# An antibody interface on a MerR-type domain

The surface covered by this antibody Fv consisted of a helix and neighbouring loops, where nonpolar side chains lay among histidines and charged groups. It belonged to a bacterial HTH merR-type domain-containing protein.

Target sequence: MDQKQVFTTGEVAGLLHIHQTTVIDWAKKGFVKSYRTPGGHRRIEKESLLMFLHCHKMPIPAELESRNKPAENPALLEHRRPHIIR

Starting antibody: VH: QVQLVQSGAEVKKPGASVKVSCKASGYTFTSYVIHWVRQAPGQGLEWMGTIIPKYGITNYAQKFQGRVSMTRDTSTSTVYMELSSLRYEDTAVYYCARSGDTEEGSYTNPGGIHMGYWGQGTLVTVSS VL: QSVLTQPASVSGSPGQSITISCTGTSSDVGNFGAVSWYQQHPGKAPKLMIYEDSERPSGVSSRFSGSKSGNTASLTISGLQAEDEADYYCFSFIRIGLLVFGGGTKLTVL

All structures and binding effects here came from computation, not experiment. Numbering runs sequentially along each chain, without an antibody scheme. Each mutant was made from the baseline, the best design up to that point.

## CDR-H2 and the loops around the target helix

Heavy-chain I57Q replaced a CDR-H2 isoleucine that rested against target E47 and L50. With this substitution present, the antibody's hold was predicted to loosen greatly. No reliable complex emerged. Glutamine's flexible, polar side chain probably could not reproduce isoleucine's fit against the target leucine.

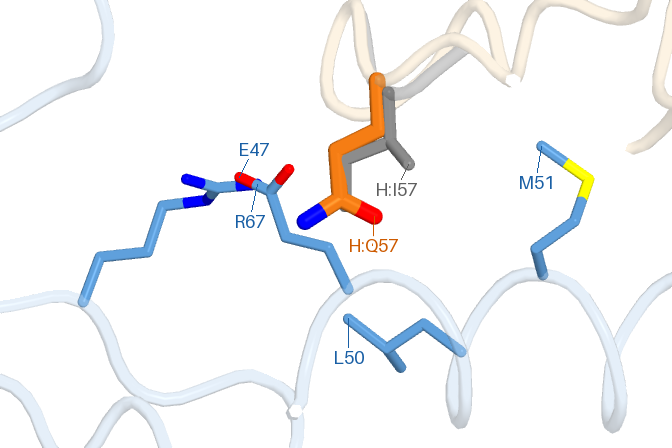
Heavy-chain I57Q is shown with the old side chain gray, the new one orange, and target E47, L50, M51 and R67 blue. Each close-up shows one of several predicted models, with close polar atoms joined by dashes; the text goes by what most predictions agree on, which may be fewer bonds.

Heavy-chain I113P changed a CDR-H3 residue that touched target C55 and shared a backbone hydrogen bond with it. This mutant was a weaker predicted binder than the baseline. The antibody shifted, and proline only grazed target C55 and H56. Its ring restricts the backbone and removes the amide hydrogen, either of which may have mattered.

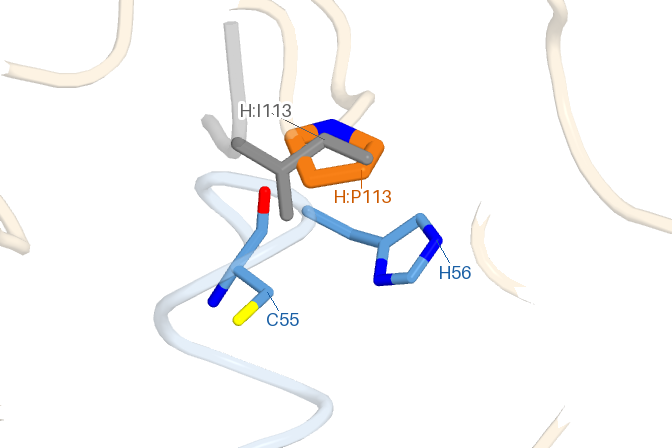
Heavy-chain I113P is shown with target C55 and H56.

Heavy-chain I52M/I57N/N59M altered CDR-H2, where I52 met target M51 and H54, I57 met target E47 and L50, and N59 met target M51. Taken together, the substitutions appeared to disfavor predicted binding strongly. Without a dependable structure, disrupted packing along the helix was only a plausible explanation.

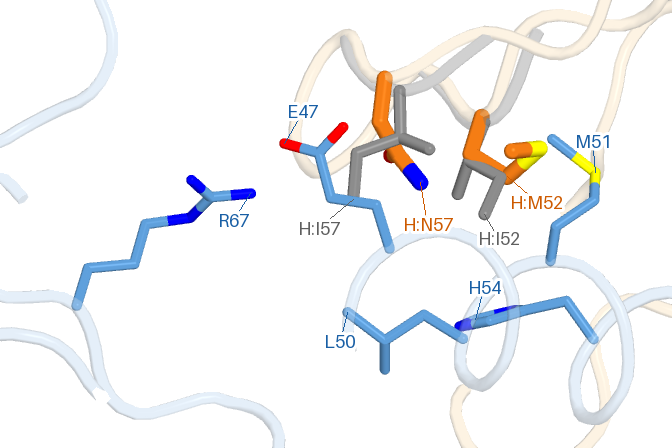
Heavy-chain I57N and I52M are shown with target E47, L50, M51, H54 and R67.

Heavy-chain I52R/Y55F/G112L changed I52 again, along with Y55, which touched target L50 and H54 and hydrogen-bonded to target E65, and G112, which skimmed target H54, C55 and K57. In the baseline, this set seemed highly unfavorable to modelled binding. No trustworthy placement resulted. A buried charge, a missing hydroxyl or crowding could each have contributed.

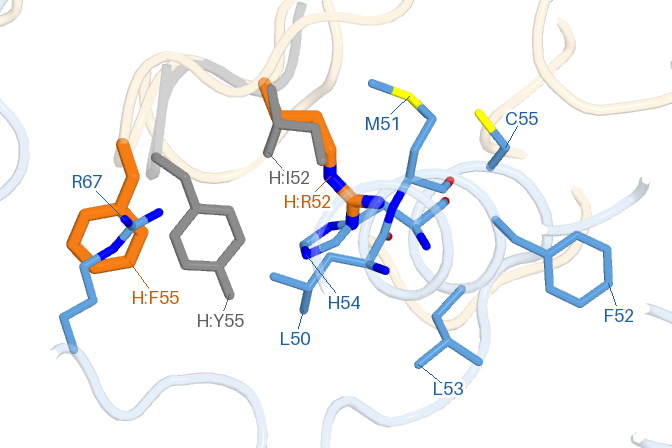
Heavy-chain Y55F and I52R are shown with target L50, M51, F52, L53, H54, C55 and R67.

## Where the light chain meets the target

Heavy-chain I57P/N59D, at the contacts with target E47, L50 and M51, came with light-chain E52R, at a CDR-L2 salt bridge to target K57. Once these were introduced, binding was predicted to weaken sharply. Proline kept only target E47, aspartate still met target M51, and arginine lay against target K57. As the antibody moved, heavy-chain Y55 lost its hydrogen bond and its contacts with target L50 and H54. Charge repulsion and poorer packing were both possible causes.

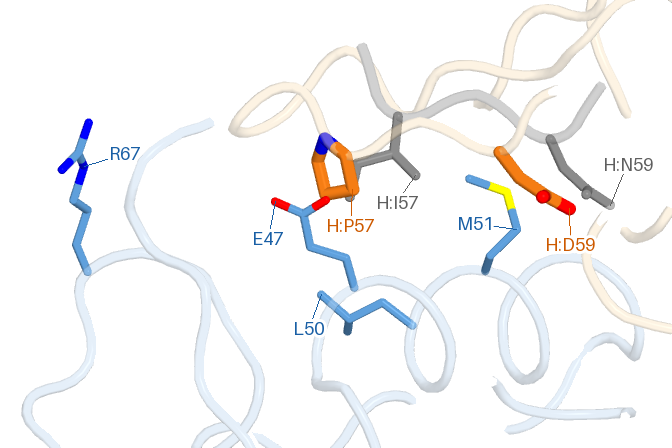
Heavy-chain I57P and N59D are shown with target E47, L50, M51 and R67.

Heavy-chain I113V, beside target C55, was paired with light-chain F93I, which removed a CDR-L3 ring nestled among target F31, F52, C55 and H56. The pair likely disfavored complex formation, by a large computed margin. Valine preserved its predecessor's contacts, but the new isoleucine reached only target C55, and the antibody shifted. This suggested, without isolating it, that the aromatic cluster needed the ring.

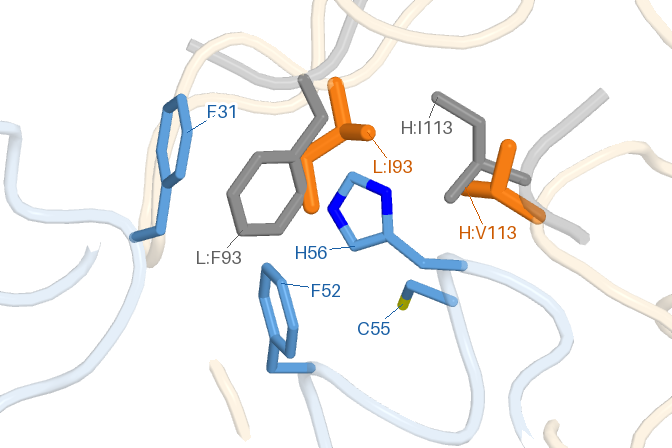
Light-chain F93I and heavy-chain I113V are shown with target F31, F52, C55 and H56.

Heavy-chain T108E accompanied light-chain G33L/I94V. The threonine had brushed target M58 and P59, the isoleucine had brushed target K29 and F31, and the CDR-L1 glycine had no consistent partner. With these substitutions present, the hold was predicted to tighten, and the mutant became the baseline.

Leucine now lay against target F31 and H56, while glutamate and valine stayed marginal. Covering that aromatic patch was a likely benefit, though its share could not be separated. In the shifted complex, heavy-chain V33, I52 and E104 gained target H54, L50 and P59, respectively. The heavy-chain I113 backbone bond and light-chain E52 salt bridge disappeared, so neither seemed essential.

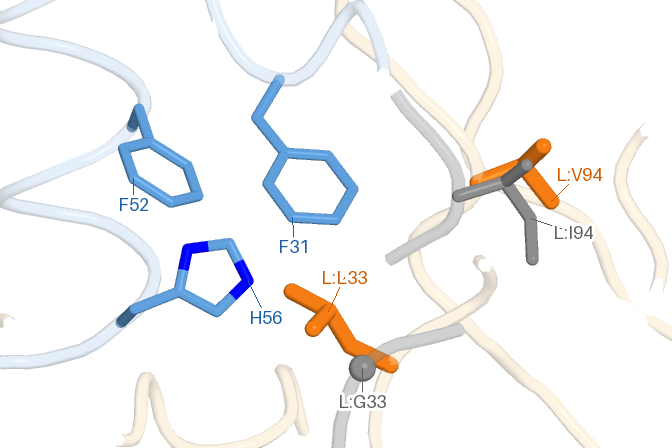
Light-chain G33L and I94V are shown with target F31, F52 and H56.

## The helix face and the patch around target P59

Heavy-chain I52T/E104D shortened the isoleucine against target L50, M51 and H54 and the glutamate against target P59. This mutant was a far weaker predicted binder than the baseline. Its position could not be established, but both shorter side chains may have fallen short of their partners.

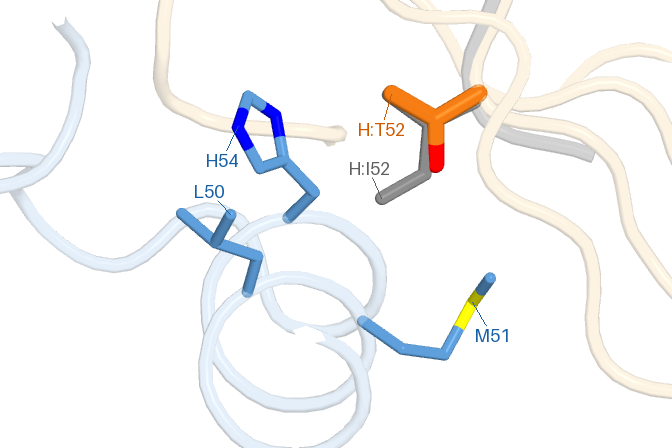
Heavy-chain I52T is shown with target L50, M51 and H54.

Heavy-chain Y32F/N59G came with light-chain I96L. The tyrosine had grazed target K57, the asparagine had met target M51, and the isoleucine had touched target K33, S48 and M51 while bonding to the target G30 backbone. As a group, they appeared to disfavor computed binding. Phenylalanine stayed peripheral, glycine scarcely reached target M51, and leucine kept everything except that methionine. Uncovering it was a likely cost, although light-chain L33 also lost target H56.

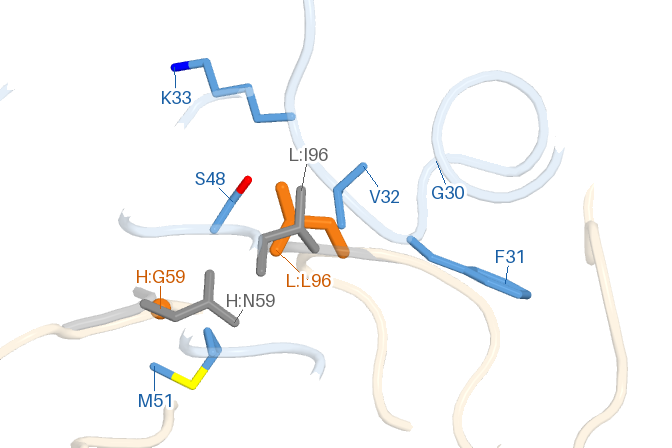
Light-chain I96L and heavy-chain N59G are shown with target G30, F31, V32, K33, S48 and M51.

Heavy-chain I57Q/E104D/Y107K revisited the contacts with target E47, L50 and P59 and replaced a CDR-H3 tyrosine. That ring had sat among target L16, I18, W26, L53, M58 and P59, hydrogen-bonding to the proline's backbone. In the baseline, the combination seemed very unfavorable to predicted binding. No credible complex formed. Heavy-chain I57Q had already been costly alone, so lysine's role remained uncertain.

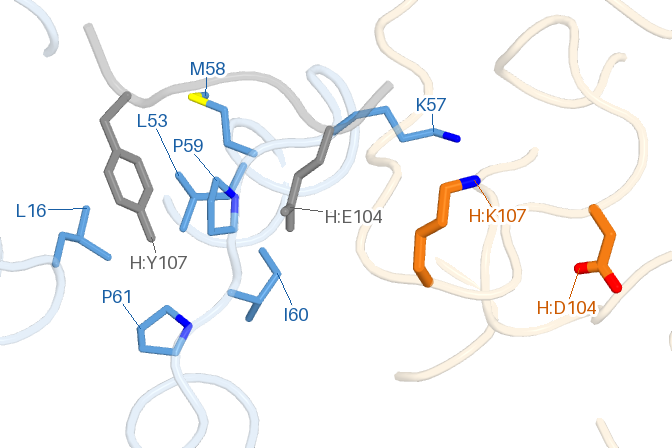
Heavy-chain Y107K and E104D are shown with target L16, L53, K57, M58, P59, I60 and P61.

Heavy-chain I52L/Y55L changed the isoleucine over target L50, M51 and H54 and the tyrosine that touched target L50 and now hydrogen-bonded to target H54. With both introduced, binding was expected to weaken greatly. Heavy-chain L52 lost target L50, which heavy-chain L55 hardly reached, and the displaced antibody lost a backbone bond to target K57. Nonpolar character alone was apparently insufficient here.

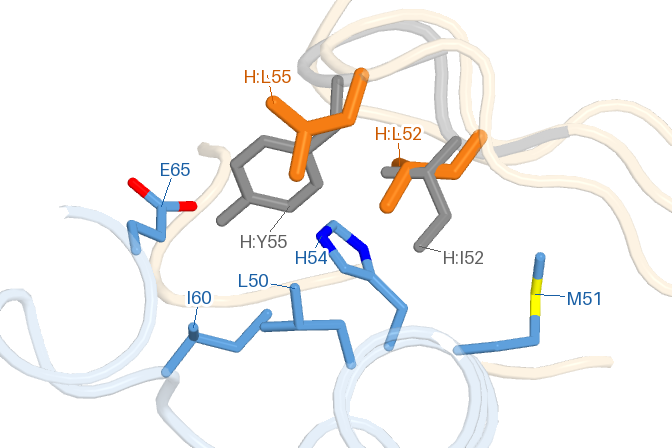
Heavy-chain Y55L and I52L are shown with target L50, M51, H54, I60 and E65.

Heavy-chain Y107R changed only the tyrosine in the nonpolar patch around target W26 and P59. By prediction, it likely disfavored complex formation. Arginine found no lasting contact, and the antibody moved, gaining backbone bonds to target H54 and C55 but losing packing elsewhere. The patch probably suited an aromatic ring better than a charge, which is costly to remove from water.

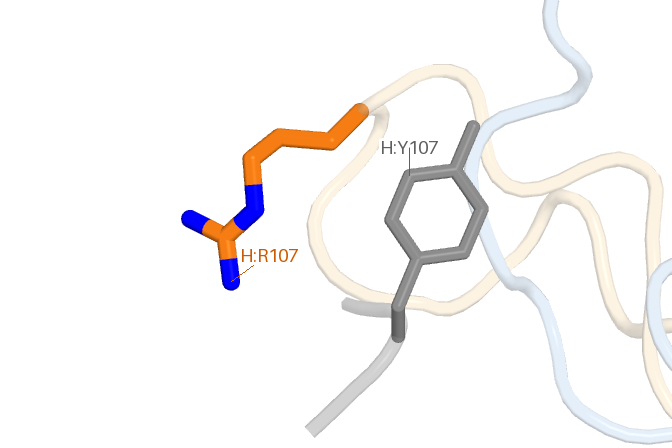
Heavy-chain Y107R is shown with no target residue near enough to draw.

Heavy-chain T58L/T102P/Y107D replaced the same tyrosine and threonines that lightly touched target M51 and K57, respectively. With this set present, the predicted hold loosened drastically. No reliable structure was available. Aspartate would suit the nonpolar patch poorly, though the other substitutions may have contributed.

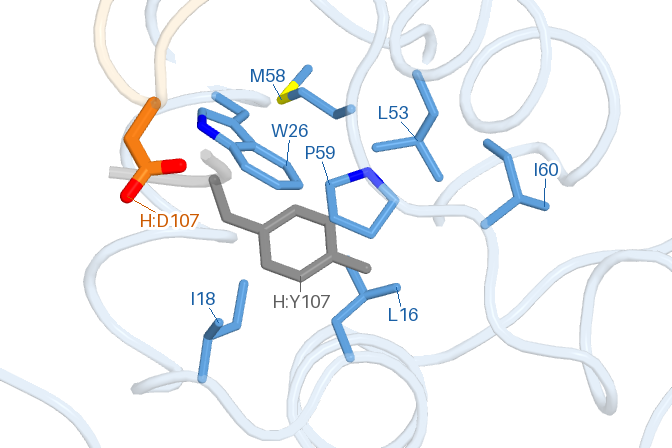
Heavy-chain Y107D is shown with target L16, I18, W26, L53, M58, P59 and I60.

Heavy-chain I57L/S106G altered the isoleucine on target E47 and L50 and a serine glancing off target M58. The mutant was a much weaker modelled binder than the baseline. Leucine kept those partners and added target M51, while glycine made no stable contact. However, the antibody shifted, and heavy-chain V33, I52 and E104 lost their recently gained contacts. Altered branching or a looser CDR-H3 may have been responsible.

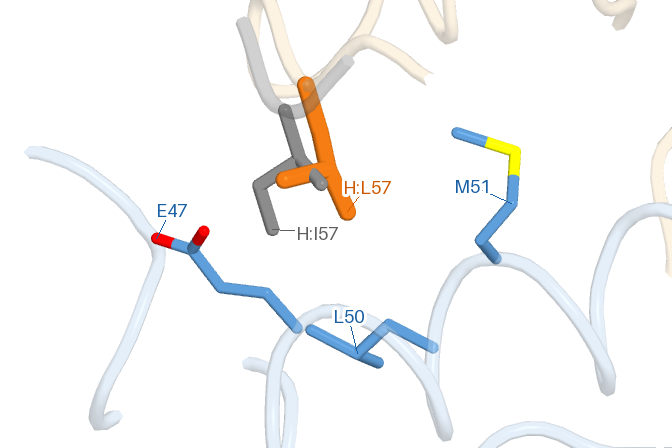
Heavy-chain I57L is shown with target E47, L50 and M51.

## The heavy-chain loops around target K57

Heavy-chain E103P replaced a CDR-H3 glutamate that just reached target K57. Taken on its own, it appeared to favor predicted binding and was carried forward. Proline had no persistent partner, and light-chain L33 lost target H56, so contacts did not explain the gain. Proline may have stiffened the loop in a useful shape.

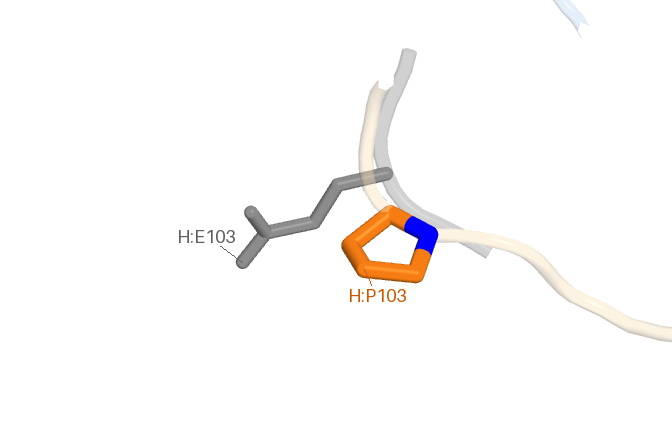
Heavy-chain E103P is shown with no target residue near enough to draw.

Heavy-chain Y32H/I113V changed the CDR-H1 tyrosine grazing target K57 and the isoleucine against target C55 and H56. The pair seemed favorable to computed binding and joined the baseline. Histidine hydrogen-bonded to target K57, valine kept both partners, and heavy-chain P110 and light-chain L33 gained target H56. The new bond may have helped, since neutral histidine can accept one from lysine, but neither substitution was tested alone.

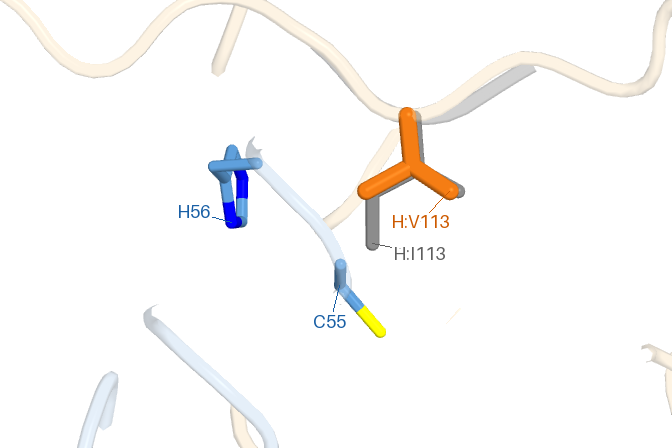
Heavy-chain I113V is shown with target C55 and H56.

Heavy-chain S99D/P110E replaced a serine at the edge of target K57 and a proline seated against target F52, H56 and M58. With both introduced, binding was predicted to weaken. Aspartate formed a salt bridge with target K57, but glutamate merely skimmed target H56 and K57. Losing proline's packing and rigidity probably outweighed the new charge pair.

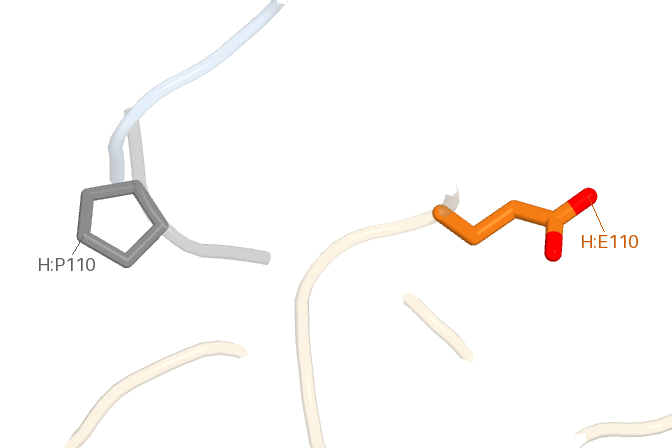
Heavy-chain P110E is shown with no target residue near enough to draw.

## The whole interface

The best design carried heavy-chain Y32H/E103P/T108E/I113V and light-chain G33L/I94V. It was predicted to bind far better than the starting antibody, with a confidently modelled interface.

Final antibody: VH: QVQLVQSGAEVKKPGASVKVSCKASGYTFTSHVIHWVRQAPGQGLEWMGTIIPKYGITNYAQKFQGRVSMTRDTSTSTVYMELSSLRYEDTAVYYCARSGDTPEGSYENPGGVHMGYWGQGTLVTVSS VL: QSVLTQPASVSGSPGQSITISCTGTSSDVGNFLAVSWYQQHPGKAPKLMIYEDSERPSGVSSRFSGSKSGNTASLTISGLQAEDEADYYCFSFVRIGLLVFGGGTKLTVL

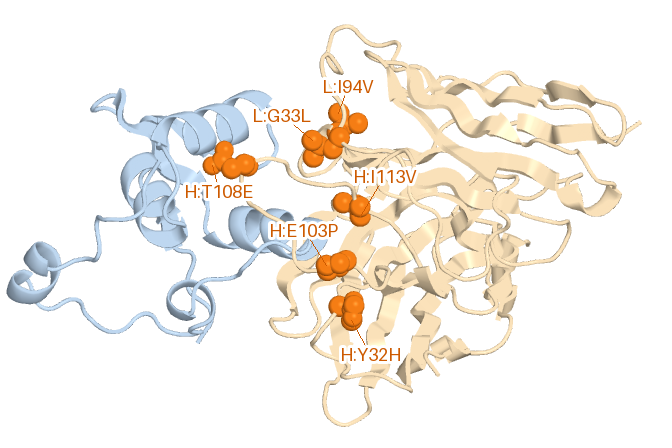
The final complex is shown with the target pale blue, the antibody pale orange, and side chains differing from the start as orange spheres.

The predictions favored closely fitted cover over target L50, M51 and H54, supplied by heavy-chain I52, Y55, I57 and N59 and light-chain I96. They favored aromatic rings at heavy-chain 107, in the patch around target W26, and at light-chain 93, against target F31 and F52, with light-chain L33 alongside. Near target H56 and K57, the preferred heavy chain had a hydrogen-bonding histidine at 32, prolines at 103 and 110, and a small branched side chain at 113.

The predictions argued against charges in the nonpolar patches, proline at heavy-chain 113, and reshaping the CDR-H2 contacts, where even mutants with conservative substitutions fared poorly. Overall, they favored preserving fitted packing over trading it for a salt bridge or backbone hydrogen bond.